# Side-chain chemistry at a nanobody–cytochrome interface

A surface that mixes greasy side chains with charges and exposed backbone poses a double problem: a binder must cover the nonpolar parts without stripping water from polar groups it cannot pair. The site studied here, formed by helices and loops of a c-type cytochrome from Thermaceae, was such a surface. All structures and outcomes below came from computational prediction, and none from the bench.

Target sequence (possibly one domain of the protein): MARKAAPWLPTVLLLALALALGQGGPQAQPKAPSPQAQQLELGKQTYQKHCASCHDQGALVLVGKDPLNRLTRYRTAKGLFDYLTIAMPPTNPGGLKDEEYWALIAFILAENKILPPDVVVGQGNGAQIPIRPPGP

Starting nanobody (VHH): QVQLQESGGGLVQAGGSLRLSCAASGSTSNINIFGWYRQAPGKQRELVAVIADDKTFYADSVKGRFTISRDNAKNTVYLQMDSLRPEDTAVYYCNAEQFGPTFEDYWGQGTQVTVSS

Predicted starting complex, target first:
Amino acid sequence: MARKAAPWLPTVLLLALALALGQGGPQAQPKAPSPQAQQLELGKQTYQKHCASCHDQGALVLVGKDPLNRLTRYRTAKGLFDYLTIAMPPTNPGGLKDEEYWALIAFILAENKILPPDVVVGQGNGAQIPIRPPGP
Amino acid sequence: QVQLQESGGGLVQAGGSLRLSCAASGSTSNINIFGWYRQAPGKQRELVAVIADDKTFYADSVKGRFTISRDNAKNTVYLQMDSLRPEDTAVYYCNAEQFGPTFEDYWGQGTQVTVSS
């Protein structure tokens, strides 16, 4: 099917005008959850469902108690993903969807203050997201 | 109450091989995951290999050269290290993860591996 600009051209102009009219203050436009915020919500739900009962207590805390010392051994988000997919959860190792593991990683990194802004963590960028303390 | 003892480290020339062993003793029921980690001087400790049940993982830097395995009857995990390179020089640590009332891990004292060029 050939695409015609005419059916969506008025919509593009209306969106452009709405954006121009919405230039008053940073909150003039409706808020949609960013892709990162959507991933973080999935990560939070995944953590609560599958991880928290073991990891909120004991030596292997992942959030809240300065767990970065234990997380840096995985070096990158991809390193952590590779470990989690074969080892966690221990009752069903590798049993989550890949999307859930990536979201879990994003949540853990965000809770430890090392998730870059506007990043959605995944196979395409996981090797380039380091796990190290903020500032030496 | 788990003790881990590494052995098999030493000095080897590049291209050579070593086999590390890690024997677990004490209250060893419910150890689900063994891992090998390494730390070179001035570097952070890094994951080398993990075994969980019948699944294994290897860091990219060692894939095809290192093999993790376990003998459940002996509560021992092994790291076969082939085609060694000077950058493999580090203290190698065994780690065990145990499931009980809380989730705990244990570390060995480490064994030095030195690969000369």
């Amino acid at each position: 099917m050939a695409r015609k600009a005419a059916p969506w051209l008025p919509t593009v102009l209306l969106l452009a005008l709405a954006l121009a009219l919405g230039q008053g203050g940073p909150q003039a436009q409706p808020k949609a959850p960013s892709p990162q915020a959507q991933q973080l919500e999935l990560g939070k739900q995944t953590y609560q469902k599958h991880c928290a009962s073991c990891h909120d207590q004991g030596a292997l805390v992942l959030v809240g108690k300065d767990p970065l010392n234990r997380l840096t051994r995985y070096r990158t988000a991809k390193g952590l993903f590779d470990y989690l997919t074969i080892a966690m959860p221990p009752t069903n190792p590798g049993g989550l969807k890949d999307e859930e593991y990536w979201a879990l990683i994003a949540f853990i990194l965000a809770e430890n203050k090392i998730l870059p802004p506007d990043v959605v963590v995944g196979q395409g960028n996981g090797a380039q997201i380091p796990i190290r303390p903020p500032g030496p | 109450q788990v003790q881990l003892q590494e052995s098999g480290g030493g000095l080897v020339q590049a291209g050579g091989s070593l086999r590390l062993s890690c024997a677990a003793s004490g209250s060893t029921s419910n150890i689900n995951i063994f891992g090998w980690y390494r730390q070179a001087p001035g570097k952070q400790r890094e994951l080398v290999a993990v075994i969980a049940d019948d699944k294994t993982f290897y860091a990219d830097s060692v894939k095809g050269r290192f093999t993790i395995s376990r003998d459940n009857a002996k509560n021992t995990v092994y790291l076969q290290m082939d085609s060694l390179r000077p950058e493999d020089t580090a203290v190698y640590y065994c780690n065990a993860e145990q499931f009980g009332p809380t989730f705990e891990d244990y570390w060995g004292q480490g064994t030095q591996v030195t690969v000369s060029s």

Residues were numbered sequentially along each chain, not by an antibody convention. Each candidate carried a few swaps in the nanobody and was compared with the working design, the best obtained up to that point.

In the starting model, the binder's CDR1 and CDR2 loops lay against the target helix bearing Tyr83, Ile86 and Ala87, while CDR3 reached target Leu60, Met88 and Pro90. The framework also took part: binder Tyr37 and Trp107 packed on target Arg73, Leu47 hydrogen-bonded to that arginine's backbone, and Glu46 formed a salt bridge with target Arg75.

## CDR3 and the nonpolar patch

The first candidate, Glu97→Phe/Phe103→Ile, altered a glutamate that hydrogen-bonded to target Tyr83 and a ring that packed on target Cys54, His55, Leu60 and Met88. With these swaps in place, predicted binding was much weaker than for the starting design. No reliable pose emerged. Phenylalanine cannot replace the carboxylate's hydrogen bond and isoleucine covers less surface than a ring, so either could have been responsible.

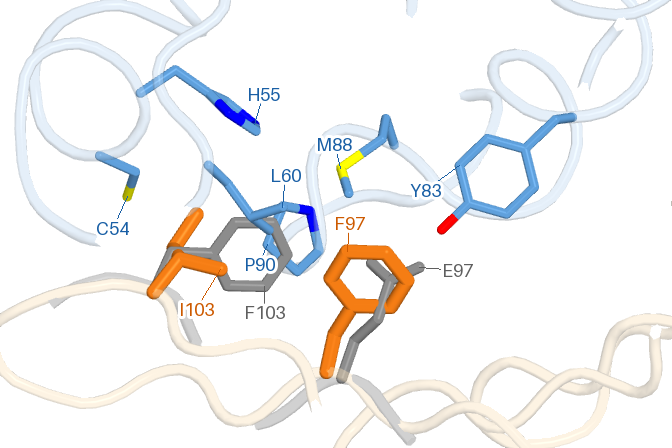
Glu97→Phe/Phe103→Ile near target Leu60, Tyr83 and Met88, with old side chains gray, new ones orange and target residues blue. Each close-up shows one of several predicted models, with close polar atoms joined by dashes; the text goes by what most predictions agree on, which may be fewer bonds.

In Ile33→Ala/Glu104→Arg, the isoleucine had rested on target Ala87 and the glutamate had bonded to the backbone of target Ala59. In silico, affinity declined. The complex could not be placed with confidence, but lost nonpolar bulk and a charge reversal near the target's arginines were both plausible costs.

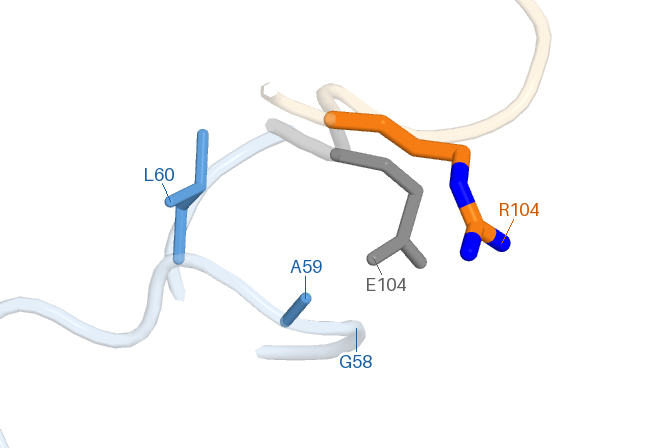
Glu104→Arg beside target Gly58, Ala59 and Leu60.

Ala52→Phe/Phe99→Val/Glu104→Arg combined the same reversal with swaps at an alanine grazing target Ile86 and Ala87 and a ring lying on target Pro90. Introducing them brought a steep fall in predicted binding, with no dependable pose. Aromatic rings stack well on proline, so valine may have forfeited a useful contact, while the ring added at 52 may have lacked room.

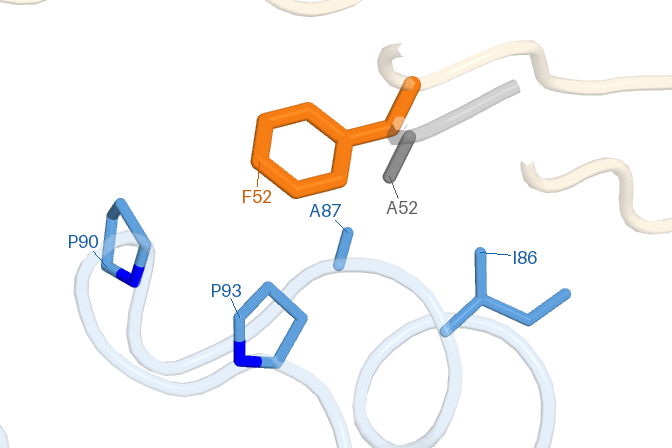
Ala52→Phe with target Ile86, Ala87, Pro90 and Pro93.

Ile33→Leu/Val50→Gln changed the residue on target Ala87 along with a valine packed against target Tyr83 and Ile86. The computed consequence was greatly weakened binding. The pose was unresolved, although a polar amide against two hydrophobic side chains seemed the likelier liability. The starting sequence therefore remained the working design.

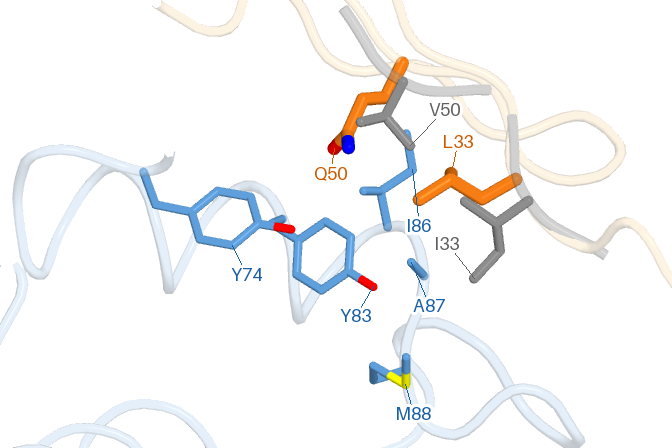
Ile33→Leu/Val50→Gln facing target Tyr83, Ile86 and Ala87.

## The CDR2 rim and the CDR3 acids

Lys55→Arg/Asp105→Glu preserved both charges. The lysine had hydrogen-bonded to the backbone of target Pro93, and the aspartate had packed on target Leu60 while pairing with target Arg73. Engineered into the working design, the swaps tightened modelled binding and were carried forward. Binder Arg55 now bonded to the backbone of target Thr85 and packed on target Ile86 and Pro93. Binder Glu105 kept the aspartate's contacts, and Phe99 gained one with target Cys54. Arginine's long stem and flat hydrogen-bonding head may have let it pack and bond at once, though its contribution was not isolated.

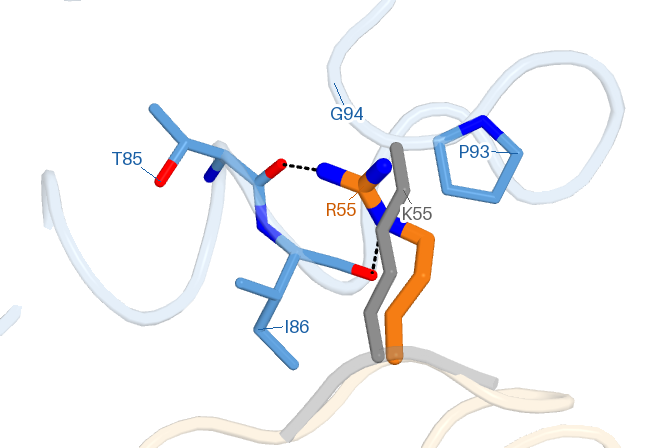
Lys55→Arg among target Thr85, Ile86, Pro93 and Gly94.

Arg55→Trp/Phe57→Tyr replaced that arginine and added a hydroxyl to a ring that packed on target Asp82 and Ile86. The expectation from modelling was that binding would weaken sharply. No credible pose was found; a rigid indole may have been unable to reproduce arginine's backbone bond.

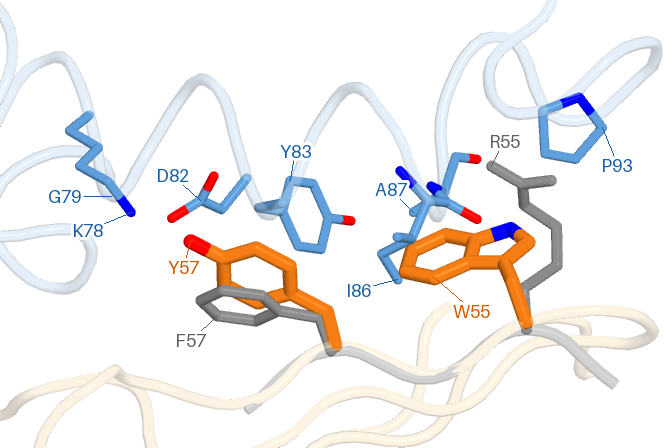
Arg55→Trp/Phe57→Tyr laid onto the earlier design's pose, near target Asp82, Ile86 and Pro93.

Arg55→Phe/Phe57→Arg exchanged the same two residues, which shared target Ile86. With this exchange in place, predicted binding was weaker than for the working design. Binder Phe55 retained only the Ile86 contact, whereas Arg57 packed on target Asp82 and Ile86 and hydrogen-bonded to target Thr85. Packing shifted elsewhere too, with binder Leu47 leaving target Tyr83 as Ile33 and Glu97 gained it. The new hydrogen bond apparently did not repay what was lost.

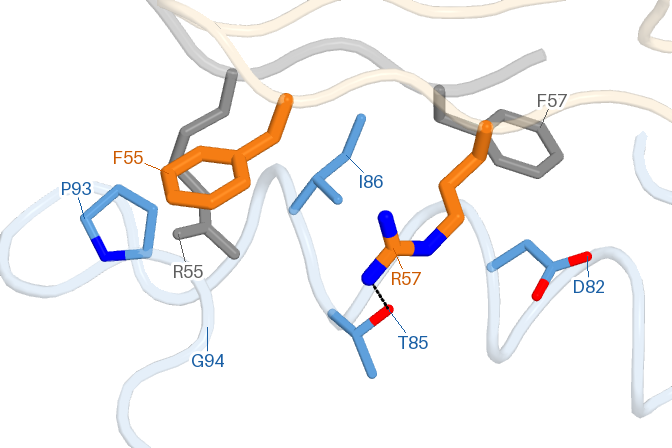
Arg55→Phe/Phe57→Arg with target Asp82, Thr85, Ile86 and Pro93.

Val50→Glu/Glu104→His involved the valine on target Tyr83 and Ile86 and a glutamate that by then only brushed target Gly58 and Ala59. In silico, affinity dropped steeply, and the binder had no settled position. Burying a carboxylate against nonpolar groups is expensive, which made position 50 the stronger suspect.

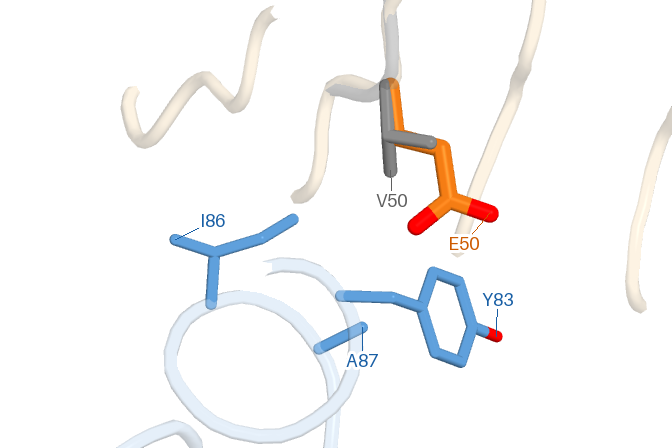
Val50→Glu laid onto the earlier design's pose, beside target Tyr83, Ile86 and Ala87.

Ile33→Tyr/Arg55→Asn enlarged the residue on target Ala87 and shortened the one spanning target Thr85, Ile86 and Pro93. Introducing the pair gave a large decline in computed binding. Without a trustworthy pose the cause was uncertain: tyrosine may have crowded the helix, or asparagine may have fallen short of it.

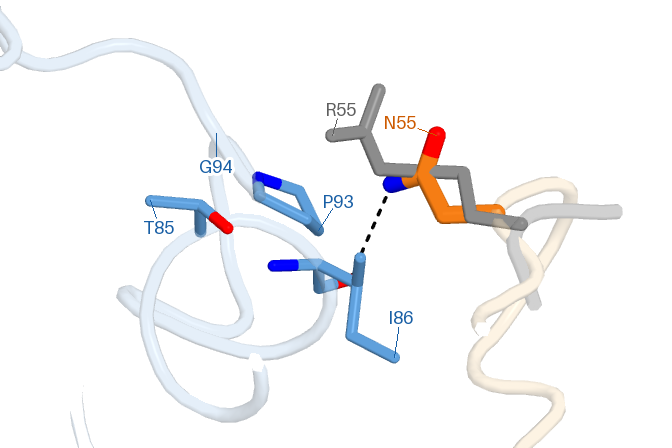
Arg55→Asn near target Thr85, Ile86 and Pro93.

Arg55→Trp/Phe57→Val/Thr102→Val changed both rim residues on target Ile86, plus a threonine lying on target Gln57 and Gly58. The predicted consequence was much weaker binding, again without a convincing pose. Tryptophan at 55 had now fared badly in two combinations, consistent with a preference for arginine but short of proof.

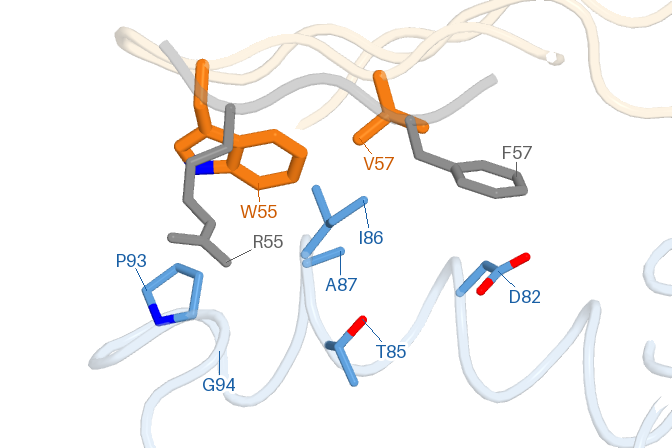
Arg55→Trp/Phe57→Val with target Asp82, Thr85, Ile86 and Pro93.

Arg55→Leu/Glu104→Lys/Glu105→Ile altered the arginine bonded to target Thr85, the peripheral glutamate near target Ala59, and the glutamate paired with target Arg73. Built into the working design, these swaps greatly loosened modelled binding and left no reliable pose. Leucine and isoleucine could supply neither the backbone bond nor the salt bridge, and the lysine may have been repelled by the target's arginines.

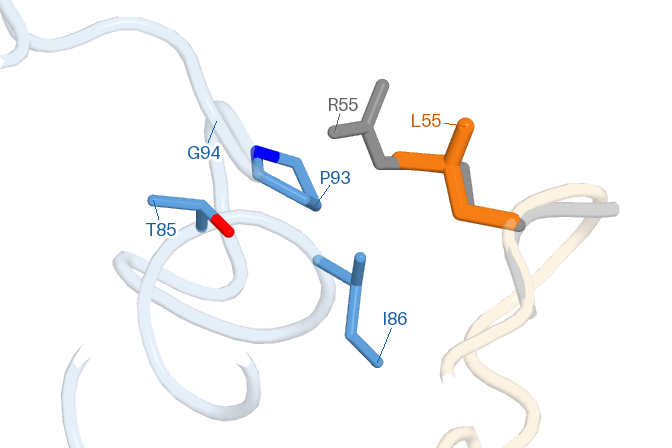
Arg55→Leu laid onto the earlier design's pose, near target Thr85, Ile86 and Pro93.

In Ala52→Gly/Arg55→Pro/Phe103→Arg, the alanine had packed on target Ala87 and the arginine had bonded to target Thr85. The phenylalanine had touched target His55, Leu60, Met88 and Pro90, with a main-chain bond to target Ala59. Binding was expected to weaken severely. No pose was secure enough to interpret, but glycine and proline could have distorted CDR2, and arginine brought charge to a largely nonpolar patch.

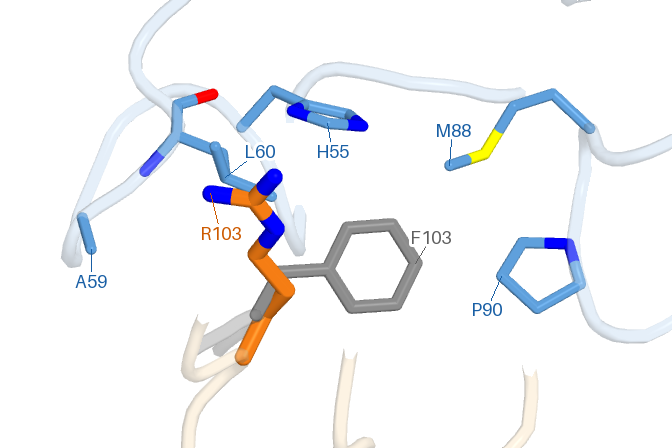
Phe103→Arg laid onto the earlier design's pose, among target His55, Leu60, Met88 and Pro90.

## The helix face around target Ile86

Val50→Leu/Asn95→Tyr enlarged the valine on target Tyr83 and Ile86 and an asparagine that scarcely reached target Arg73. With both in place, predicted binding was weaker than for the working design. The new side chains kept the old contacts, and CDR3 gained packing on target Tyr83 and Met88. However, binder Leu47 lost its backbone bond to target Arg73 and its packing on target Tyr74, and binder Glu46 no longer packed on target Arg75. The added bulk may have levered the framework away.

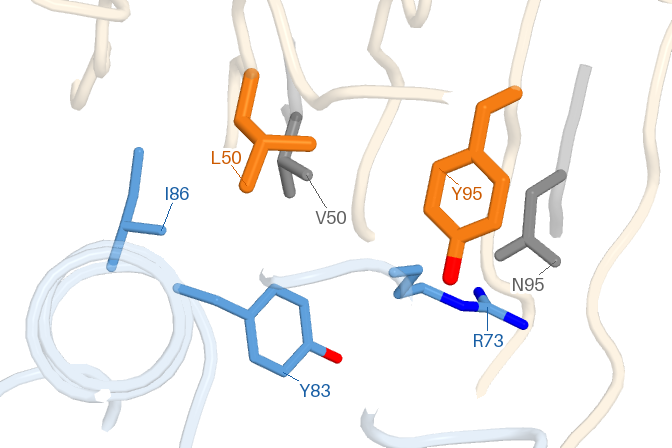
Val50→Leu/Asn95→Tyr with target Arg73, Tyr83 and Ile86.

Ala52→Asn/Thr56→Ser/Phe57→Lys changed the alanine on target Ala87, a threonine skimming target Ile86, and the ring on target Asp82 and Ile86. In silico, affinity improved greatly, and this candidate became the working design. Binder Asn52 packed on target Ile86 and hydrogen-bonded to its backbone, Ser56 remained marginal, and Lys57 kept the ring's packing partners. The pose shifted: among other changes, binder Glu97 gained a salt bridge with target Arg73, while Leu47 left target Tyr83. The new backbone bond and a positive charge near target Asp82 probably suited this polar rim, though no swap could be credited alone.

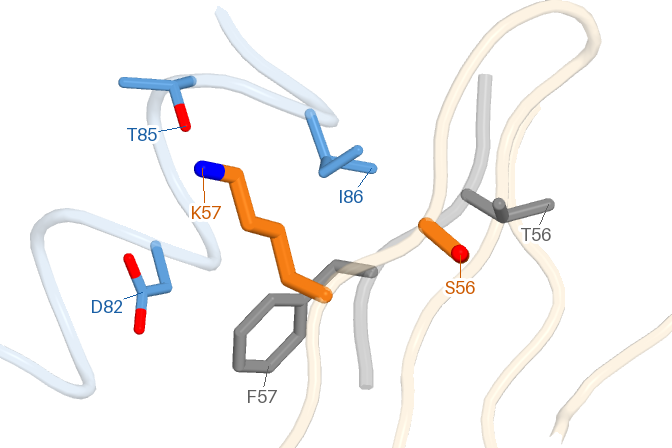
Thr56→Ser/Phe57→Lys beside target Asp82, Thr85 and Ile86.

Val50→Tyr/Arg55→His replaced two residues packed on target Ile86, the arginine also bonding to target Thr85. Introducing them produced a large loss of predicted binding. Binder Tyr50 packed on target Asp82, Tyr83 and Ile86 and bonded to the backbone of the first two, but His55 lacked the Thr85 bond. Binder Leu47 also lost target Tyr74, and Phe103 lost target Leu60. Richer local contacts seem to have come at the expense of the overall fit.

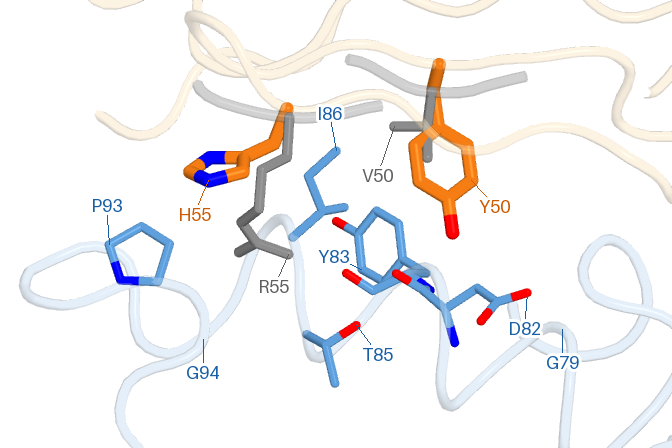
Val50→Tyr/Arg55→His with target Asp82, Tyr83, Thr85 and Ile86.

Asn32→His/Ile33→Leu altered an asparagine with no steady target contact and the isoleucine on target Ile86 and Ala87. The computed consequence was strengthened binding, and both swaps were kept. Binder His32 bonded to the backbone of target Ala87 and packed on target Pro90, while Leu33 added target Tyr83 to its partners. This wider coverage apparently outweighed the loss of binder Glu97's salt bridge and the approach of binder Asp60 to the like charge of target Asp82. Leucine's acceptance here also suggested that glutamine was at fault in Ile33→Leu/Val50→Gln, although the background differed.

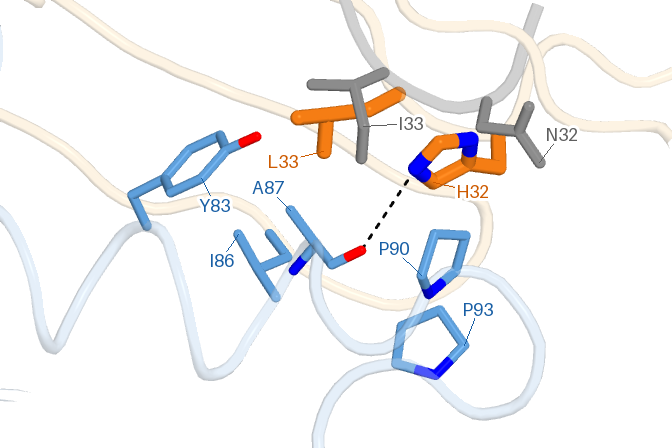
Asn32→His/Ile33→Leu near target Tyr83, Ile86, Ala87 and Pro90.

## What the site asked of a binder

That candidate was the best overall, with a confidently modelled interface and predicted binding far stronger than at the start. It carried Asn32→His/Ile33→Leu/Ala52→Asn/Lys55→Arg/Thr56→Ser/Phe57→Lys/Asp105→Glu.

Final sequence: QVQLQESGGGLVQAGGSLRLSCAASGSTSNIHLFGWYRQAPGKQRELVAVINDDRSKYADSVKGRFTISRDNAKNTVYLQMDSLRPEDTAVYYCNAEQFGPTFEEYWGQGTQVTVSS

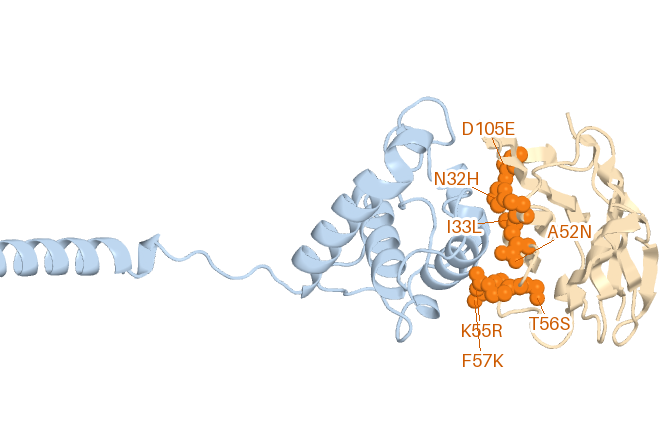
The final complex, with the target pale blue, the binder pale orange and side chains that differ from the start as orange spheres.

Because swaps always came in groups, the preferences for single positions remained inferences. On the helix bearing target Tyr83 and Ile86, the predictions favored modest aliphatic side chains, binder Leu33 and Val50. Around them they favored residues that both packed and hydrogen-bonded to exposed backbone: binder His32 to target Ala87, Asn52 to target Ile86, and Arg55 to target Thr85. Binder Lys57 lay against target Asp82.

In CDR3 they favored keeping aromatic rings at 99, on target Pro90 and Thr91, and at 103, on target Leu60 and Met88, with Glu97 bonded to target Tyr83. The target's basic residues were met by binder acids: Glu105 for Arg70 and Arg73, Glu46 for Arg75, and Asp60 for Lys78. Binder Tyr37, Leu47 and Trp107 completed the seat around target Arg73.

The predictions disfavored every candidate that put a larger or polar residue at 50, gave up Arg55, replaced either CDR3 ring, or exchanged Glu104 for a basic residue. They also argued against buying local contacts at the cost of the framework's hold on target Arg73 and Tyr74.